Interviewer: The target is an HTH araC/xylS-type domain-containing protein from Bacillota, and the binder is a nanobody.
Target sequence: MLGEAVYIIQNQYSENLTLDDVARQVFISPYYLSHLFREELGVTFLEYLTRIRMEEAKRLLCDRSLTILDISARVGYEDPSYFSKVFKKNTGVSPNQYRK
Starting nanobody, with both chains numbered sequentially: QVQLQESGGGLVQAGGSLRLSCTYSGQDFIIDYMGWFRQAPGKERETVATIRLNNGRTQYADAVKGRFTISRDNAKDTVYLEMNSLKPEDTAVYYCASLEGSASLELADNWGQGTQVTVSS

A model of the two together, with the target as the first chain:
Amino acid sequence: MLGEAVYIIQNQYSENLTLDDVARQVFISPYYLSHLFREELGVTFLEYLTRIRMEEAKRLLCDRSLTILDISARVGYEDPSYFSKVFKKNTGVSPNQYRK
Amino acid sequence: QVQLQESGGGLVQAGGSLRLSCTYSGQDFIIDYMGWFRQAPGKERETVATIRLNNGRTQYADAVKGRFTISRDNAKDTVYLEMNSLKPEDTAVYYCASLEGSASLELADNWGQGTQVTVSS
């Protein structure tokens, strides 16, 4: 059940994915899925999703042909300023600084 | 841990307006959903409005649609609740909260202290 949720996140992180969406796909309540992440993985759903998105963002930033706007969209962020804020909190630097 | 600070509550006459603000701060946190909730004396806490920080999409309780507007300013780590055409039944303590990956009250994981809104007839 948690393994199925992790698989879904790993394959759908680039979409507009919510805790409700994953919980629906594995046929449990969002509250119970939140509990499973905290208890068994020691992180929240959002922390786990963010980790996956940020690792892919770092890889894509090495490709200078991609704009920050392109990268943010590819890893699941509709708002580039929100993406940059999350990236900076995760890595300590902005996407532009990381790329340098 | 994340800290939430509400402001803007007060006493207003029916038909009046108020703007509530909620600033969030802290270390090593990421928030995607924020919401305003309210609790009147003797009643359960209820959802007023939620907003997703990633895309700005909003949800409203039926009782406040057309009168209240939730908005965000990601640059200032702040969400707002613009309350217009206030009614005595809007009287409550208003809480700001962050929610884990969902707009559902059950998944609220950080709460502000609350700000009193009182609407006199």
Designer: Every structure and every binding effect discussed here is computed; nothing has been measured in a laboratory.

Interviewer: Trial 1 pairs I31L in CDR1 with L107S in CDR3. How does it compare with the starting design?
Designer: Predicted binding is weaker, so the starting design stays the reference. Residue 31 keeps its backbone hydrogen bond to the target's Tyr82 after the swap. Leu107 packs against the target's Leu19, Pro30 and Tyr31, whereas Ser107 reaches nothing. A small polar side chain probably suits that greasy patch poorly, though the two swaps aren't separated.

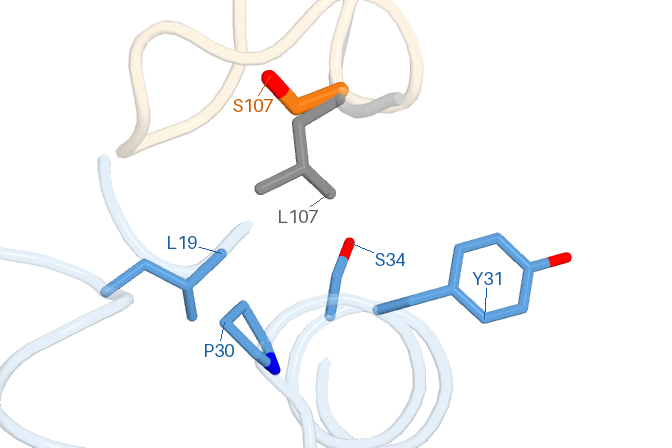
Close-up of L107S, with the old side chain gray, the new one orange and the target's Leu19, Pro30, Tyr31 and Ser34 blue. The close-ups each come from a single predicted structure, whose polar contacts are dashed; the text counts only contacts that most of the models share.

Interviewer: Trial 2 is a single swap in CDR3, G101R. What does a long, charged side chain do there?
Designer: It leaves predicted binding about the same, and the reference doesn't change. Gly101 shares a backbone-to-backbone hydrogen bond with the target's Leu19. Arg101 gives that up for a salt bridge with Asp20 and packing on Asp20 and Pro30. Meanwhile, the binder's Glu100 loses its contacts with Thr44 and Phe45, and Ser102 its hydrogen bond to Asp20. Gains and losses may simply cancel.

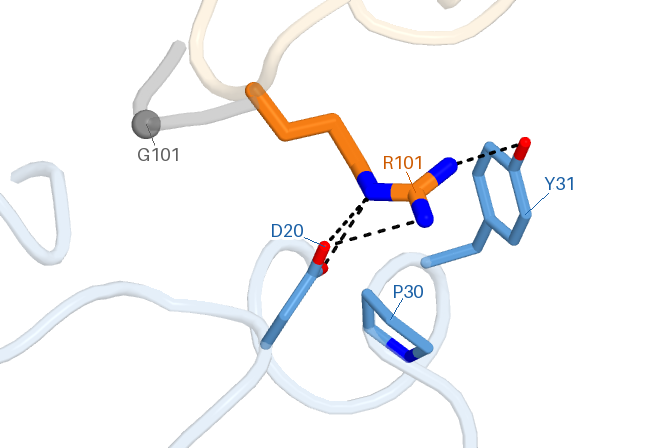
Close-up of G101R, the old binder laid onto the new pose, with the target's Asp20, Pro30 and Tyr31.

Interviewer: Trial 3 moves to CDR2 with N54R. What is Asn54 doing, and how does arginine fare?
Designer: N54R is strongly disfavored by the calculation and isn't kept. Asn54 hydrogen-bonds to the target backbone at Gly76 and Glu78, shares a backbone-to-backbone bond with Asp79, and packs on Tyr77 and Tyr82. With Arg54 the model finds no placement it trusts, so there are no new contacts to read. The larger side chain may not fit.

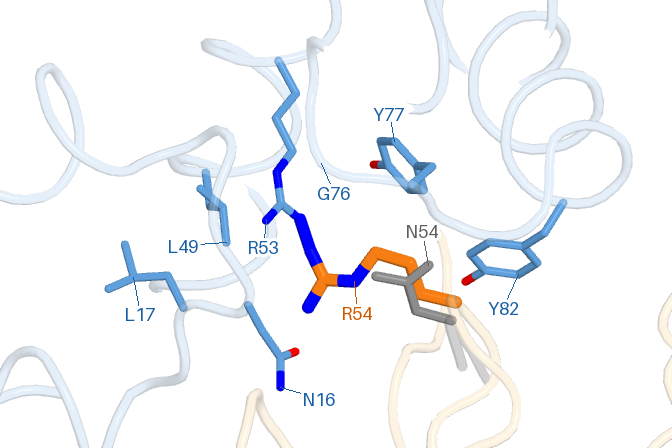
Close-up of N54R, with the target's Asn16, Leu17, Leu49, Arg53, Gly76, Tyr77 and Tyr82.

Interviewer: Trial 4 makes two neighboring swaps in CDR3, S102K and A103G. What happens?
Designer: Together they are predicted to stabilize the complex, and both are carried forward into the new reference. Ser102 hydrogen-bonds to the target's Asp20; Lys102 does so through its backbone. Ala103 only grazes Asp20, and Gly103 doesn't touch the target. Some contacts disappear, including Gly101's bond with Leu19, so the contacts alone don't account for the gain. A positive lysine near a negative aspartate may help.

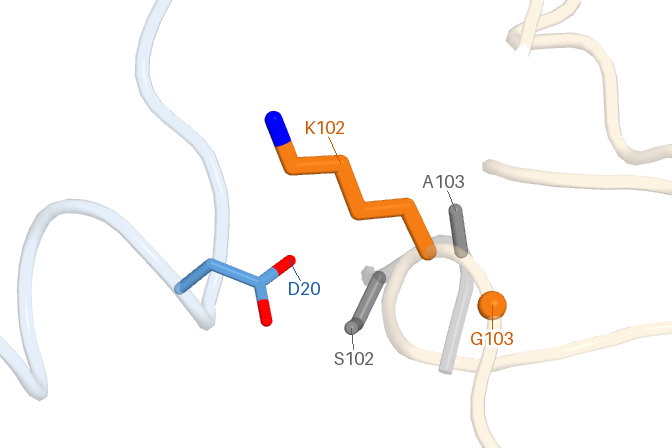
Close-up of S102K and A103G, with the target's Asp20.

Interviewer: Trial 5 combines D32W in CDR1 with E100S in CDR3. What does the reference have at those positions, and what follows?
Designer: The pair is predicted to destabilize the complex badly, so the reference stands. Asp32 packs on the target's Leu46, while Glu100 forms a salt bridge with Arg38, hydrogen-bonds to Ser34 and packs on Leu19. The altered binder has no trustworthy pose. Serine has no charge to pair with Arg38, which may contribute, but the trial can't divide the blame.

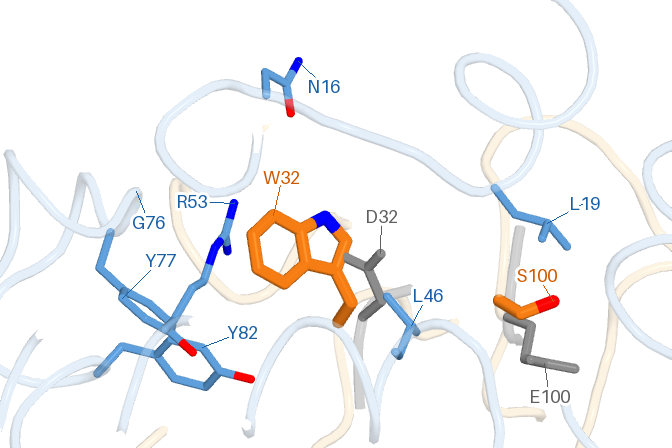
Close-up of D32W and E100S, with the target's Asn16, Leu19, Leu46, Arg53, Gly76, Tyr77 and Tyr82.

Interviewer: Trial 6 puts two swaps in CDR1, G26Y and D32S. Does the added aromatic ring find a partner?
Designer: It does, yet predicted binding is much weaker and neither swap is kept. Gly26 merely brushes the target's Lys89, while Tyr26 packs on it, as does the binder's Ile30. Phe29 loses its own packing there. Ser32 sits only loosely near Leu46, where Asp32 packs. These modest shifts don't explain so large a loss.

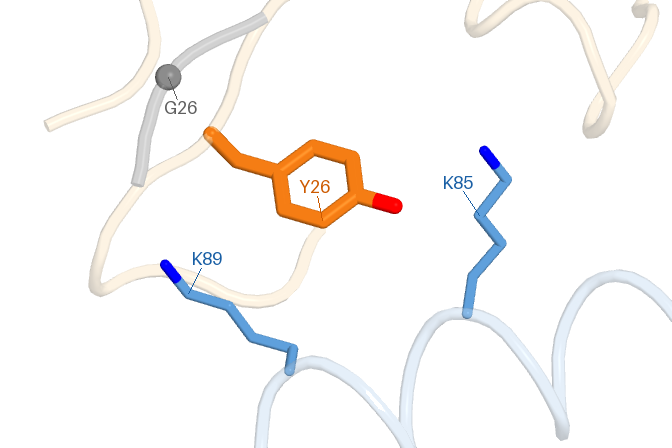
Close-up of G26Y, with the target's Lys85 and Lys89.

Interviewer: Trial 7 joins R57K in CDR2 with L107D in CDR3. How does a charge fare at position 107?
Designer: The combination is disfavored by the calculation, and the reference is unchanged. Leu107 again gives up its packing on the target's Leu19, Pro30 and Tyr31, and Asp107 makes no contact in return. Arg57 has only a glancing contact with Asn16, which Lys57 loses. Lys102 also drops its backbone bond to Asp20. A charged side chain is likely a poor match for the greasy patch, although R57K could share in the loss.

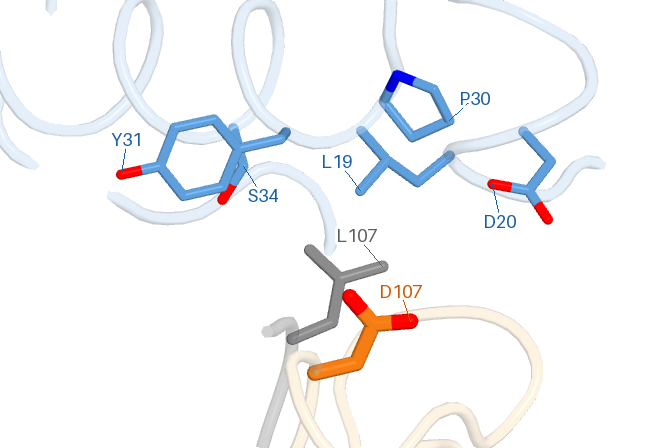
Close-up of L107D, with the target's Leu19, Asp20, Pro30, Tyr31 and Ser34.

Interviewer: Trial 8 is A108V alone, beside Leu107 in CDR3. What does the extra bulk do?
Designer: Predicted binding is stronger, and A108V joins the reference. Neither Ala108 nor Val108 touches the target, and no other contact changes. The benefit belongs to this swap, but the contacts offer no reason for it.

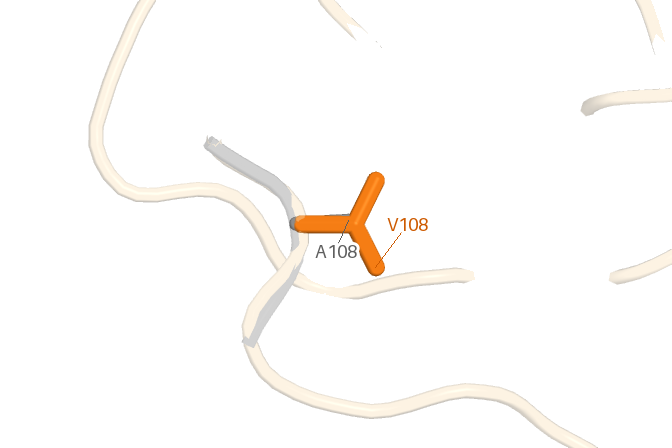
Close-up of A108V, where no target residue is close enough to be drawn.

Interviewer: Trial 9 returns to position 54 with N54Q by itself. What does one more carbon in the side chain change?
Designer: It is predicted to destabilize the complex, so Asn54 stays. Gln54 loses the hydrogen bonds with Gly76, Glu78 and Asp79, gaining one to the target's Arg53 while still packing on Tyr77 and Tyr82. Nearby, Asn55 gains a hydrogen bond to Asn16 and Arg57 a salt bridge with Glu78, but Phe29 loses its packing on Lys89. The lost backbone bonds may outweigh the gains.

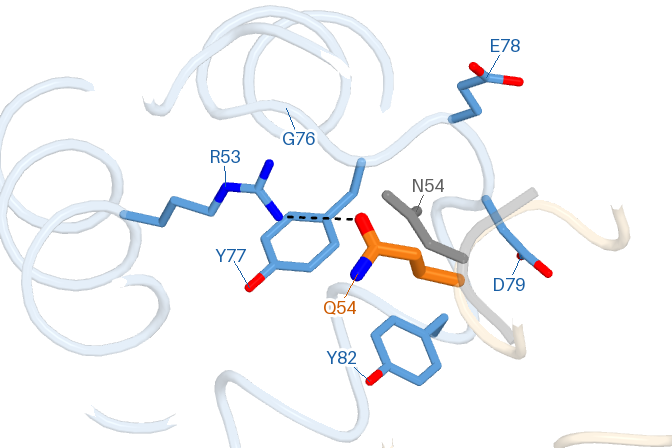
Close-up of N54Q, with the target's Arg53, Gly76, Tyr77, Glu78, Asp79 and Tyr82.

Interviewer: Trial 10 replaces two aspartates, with D32M in CDR1 and D109S in CDR3. What becomes of their contacts?
Designer: The calculation strongly disfavors the pair, and both aspartates remain. Met32 packs more widely than Asp32, reaching the target's Thr18 and Phe45 as well as Leu46. Asp109, however, holds a salt bridge with Arg38, and Ser109 scarcely meets that residue. Losing the charge pair is a plausible cause, but D32M isn't cleared.

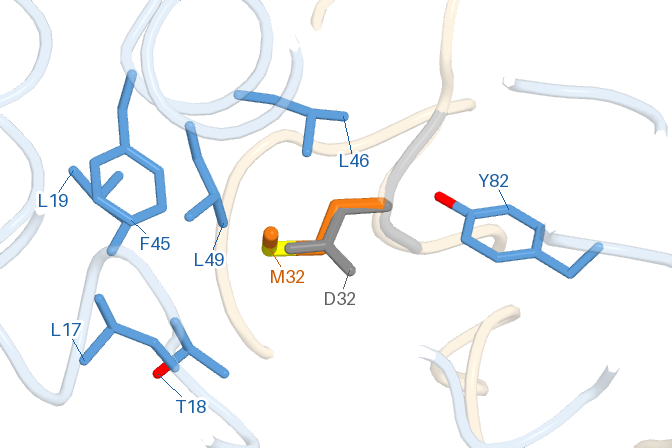
Close-up of D32M, with the target's Leu17, Thr18, Leu19, Phe45, Leu46, Leu49 and Tyr82.

Interviewer: Trial 11 combines F29I in CDR1 with N54Y in CDR2. Can tyrosine use the target's own tyrosines?
Designer: It packs on Tyr77 and Tyr82, but predicted binding is far weaker and the reference holds. Tyr54 also packs on and hydrogen-bonds to Arg53, while Asn54's bonds with Gly76, Glu78 and Asp79 vanish. Ile29 no longer reaches Lys89, where Phe29 packs. The bulky ring may sit badly at position 54, though F29I could be responsible too.

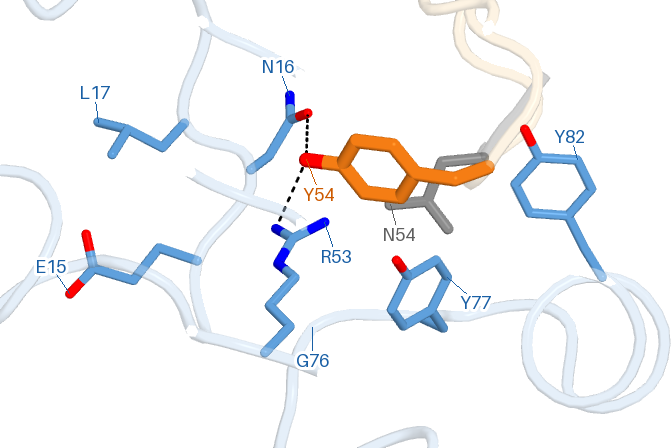
Close-up of N54Y, with the target's Glu15, Asn16, Leu17, Arg53, Gly76, Tyr77 and Tyr82.

Interviewer: Trial 12 goes smaller at two places, N54S in CDR2 and L107G in CDR3. How does that turn out?
Designer: The two swaps are predicted to destabilize the complex by a large margin, and neither is adopted. Ser54 keeps only its packing on the target's Tyr82. Gly107 makes none of Leu107's contacts with Leu19, Pro30 and Tyr31. Arg57 gains a salt bridge with Glu78, evidently too little to compensate. With no side chain to fill the greasy patch, glycine probably adds to the loss.

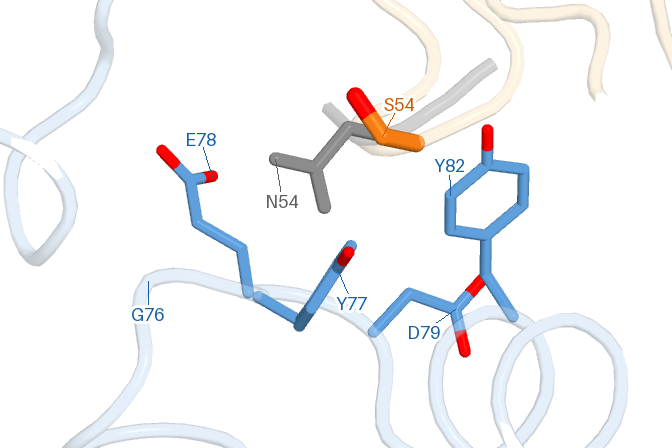
Close-up of N54S, with the target's Gly76, Tyr77, Glu78, Asp79 and Tyr82.

Interviewer: Trial 13 tests N54Q again, now alongside I30E in CDR1. What is the result in this company?
Designer: Predicted binding is stronger, and both swaps enter the reference. Ile30 packs on the target's Leu46, Thr50 and Val86; Glu30 gives up Val86 but adds a hydrogen bond to Thr50. Gln54 again trades its backbone partners for Arg53, while Asn55 bonds to Asn16 and Arg57 pairs with Glu78. Since N54Q alone is unfavorable in the same reference, I30E appears to make the difference, perhaps through its polar contact with Thr50. Its effect without Gln54 is untested.

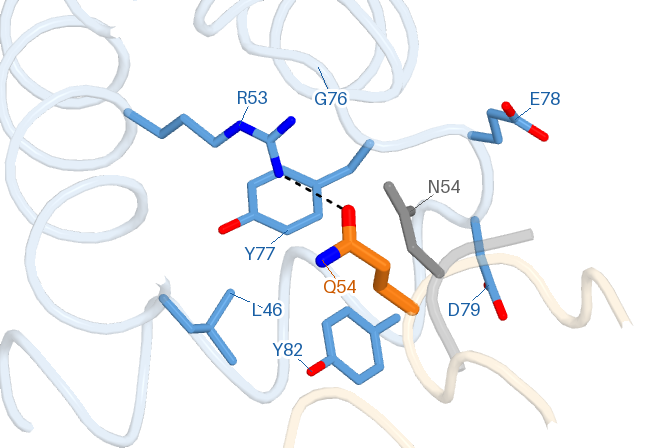
Close-up of N54Q, with the target's Leu46, Arg53, Gly76, Tyr77, Glu78, Asp79 and Tyr82.

Interviewer: Trial 14 makes two adjacent CDR2 residues nonpolar, through Q54L and N55A. What does the interface lose?
Designer: Predicted binding is weaker, so Gln54 and Asn55 stay. Leu54 packs on the target's Tyr82 but loses the hydrogen bond to Arg53. Ala55 likewise loses Asn55's bond to Asn16, leaving only faint contact. Nonpolar side chains can't replace those hydrogen bonds, a likely reason for the drop, with the shares unknown.

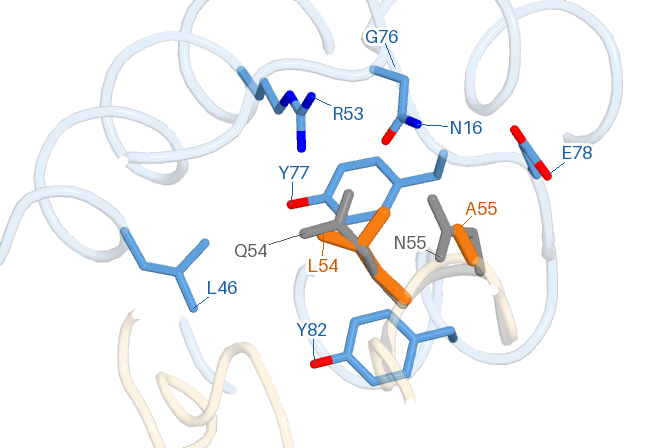
Close-up of Q54L and N55A, with the target's Asn16, Leu46, Arg53, Gly76, Tyr77, Glu78 and Tyr82.

Interviewer: Trial 15 changes another CDR2 pair, R52S and L53F. What does each contribute?
Designer: Jointly they make predicted binding much weaker, and the reference survives. Arg52 hydrogen-bonds to the target's Asn16 and the backbone of Leu17, and packs on Thr18; Ser52 does none of this. Phe53 packs on Tyr82, which Leu53 only skims, but Gln54 loses its packing there and Arg57 its salt bridge with Glu78. Serine is probably too short to replace arginine, though L53F may also cost something.

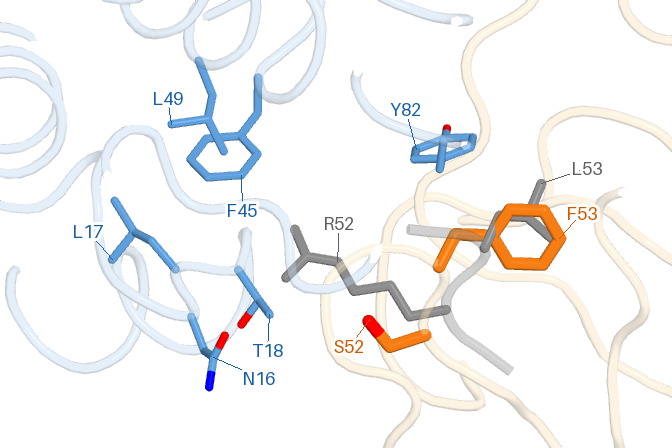
Close-up of R52S and L53F, with the target's Asn16, Leu17, Thr18, Phe45, Leu49 and Tyr82.

Interviewer: Trial 16 pairs R52S with E30Q in CDR1. How does this version compare?
Designer: It is heavily disfavored by the calculation, and neither swap is kept. Gln30 retains the packing on the target's Leu46 and Thr50 and the hydrogen bond to Thr50, adding contact with Glu47. Ser52 again loses everything Arg52 makes with Asn16, Leu17 and Thr18. That points toward the missing arginine, but losing Glu30's charge could matter as well.

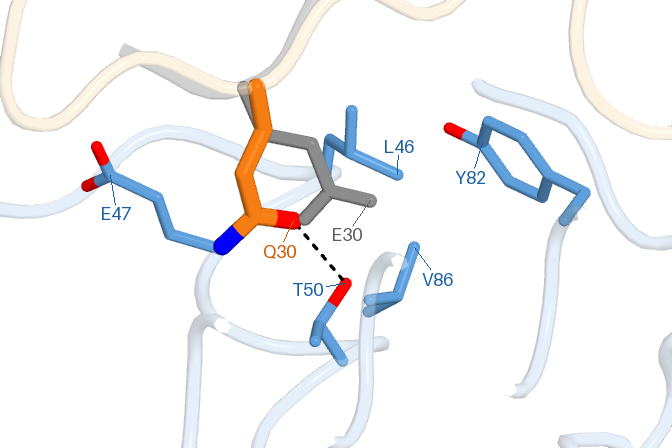
Close-up of E30Q, with the target's Leu46, Glu47, Thr50, Tyr82 and Val86.

Interviewer: Trial 17 tries Q54F alone. What does a purely aromatic side chain do at this position?
Designer: It is predicted to destabilize the complex severely, and Gln54 stays. Phe54 packs on the target's Arg53, Tyr77 and Tyr82, more than Gln54 does, but loses the hydrogen bond to Arg53. The binder's Arg72 also loses its salt bridge with Asp79. The ring's bulk may be unwelcome here, whatever packing it gains.

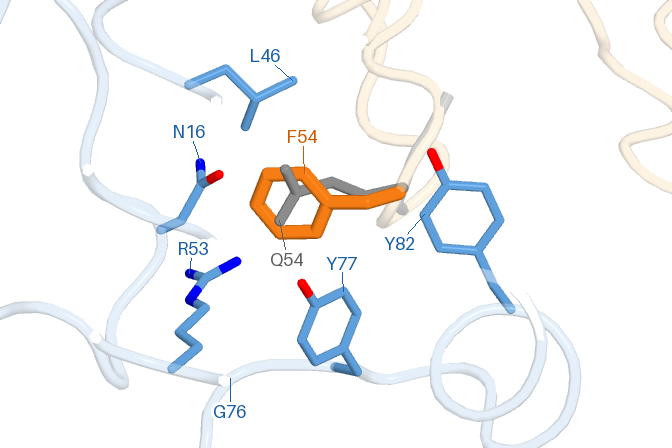
Close-up of Q54F, with the target's Asn16, Leu46, Arg53, Gly76, Tyr77 and Tyr82.

Interviewer: Which design stands at the end, and what separates it from the start?
Designer: The best design is the reference from trial 13. It carries I30E, N54Q, S102K, A103G and A108V, and its predicted binding is far stronger than the starting design's.
Final nanobody sequence: QVQLQESGGGLVQAGGSLRLSCTYSGQDFEIDYMGWFRQAPGKERETVATIRLQNGRTQYADAVKGRFTISRDNAKDTVYLEMNSLKPEDTAVYYCASLEGKGSLELVDNWGQGTQVTVSS

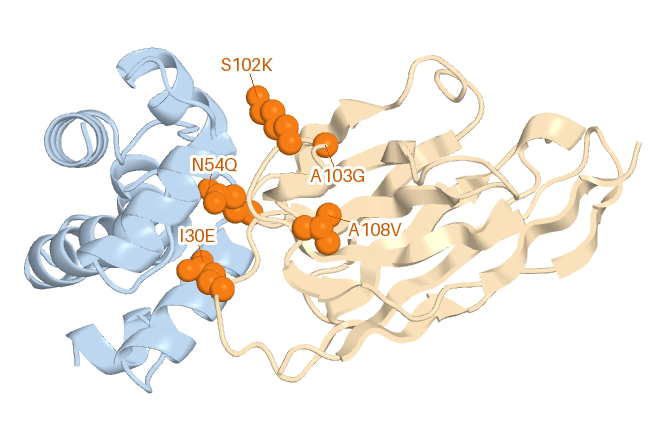
The whole final complex, with the target pale blue, the binder pale orange and the side chains that differ from the start shown as orange spheres.

Interviewer: What, then, does this target want from a binder?
Designer: In CDR3, the predictions favor a greasy Leu107 against the target's Leu19, Pro30 and Tyr31: serine, aspartate and glycine all appear in losing pairs. They also favor acidic Glu100 and Asp109 facing Arg38, though neither was swapped alone. Lysine at 102, near Asp20, comes with a gain shared with Gly103. Val108 helps for reasons the contacts don't show.

In CDR2, the predictions favor a long, positive Arg52 reaching Asn16, Leu17 and Thr18, since both pairs containing R52S lose heavily. Position 54 calls for a modest polar side chain: asparagine suits the original CDR1, and glutamine works alongside Glu30. Arginine and phenylalanine fare badly there on their own, and tyrosine, serine and leucine do so in pairs. Asn55 looks worth keeping for its bond to Asn16.

In CDR1, Glu30 is favored beside Gln54 for its contact with Thr50. Asp32 is best left alone, as tryptophan, serine and methionine all occur in strongly losing pairs, even where packing grows. The broader caution is that extra contact doesn't guarantee stronger predicted binding: here, matching charge, polarity and size seems to matter more.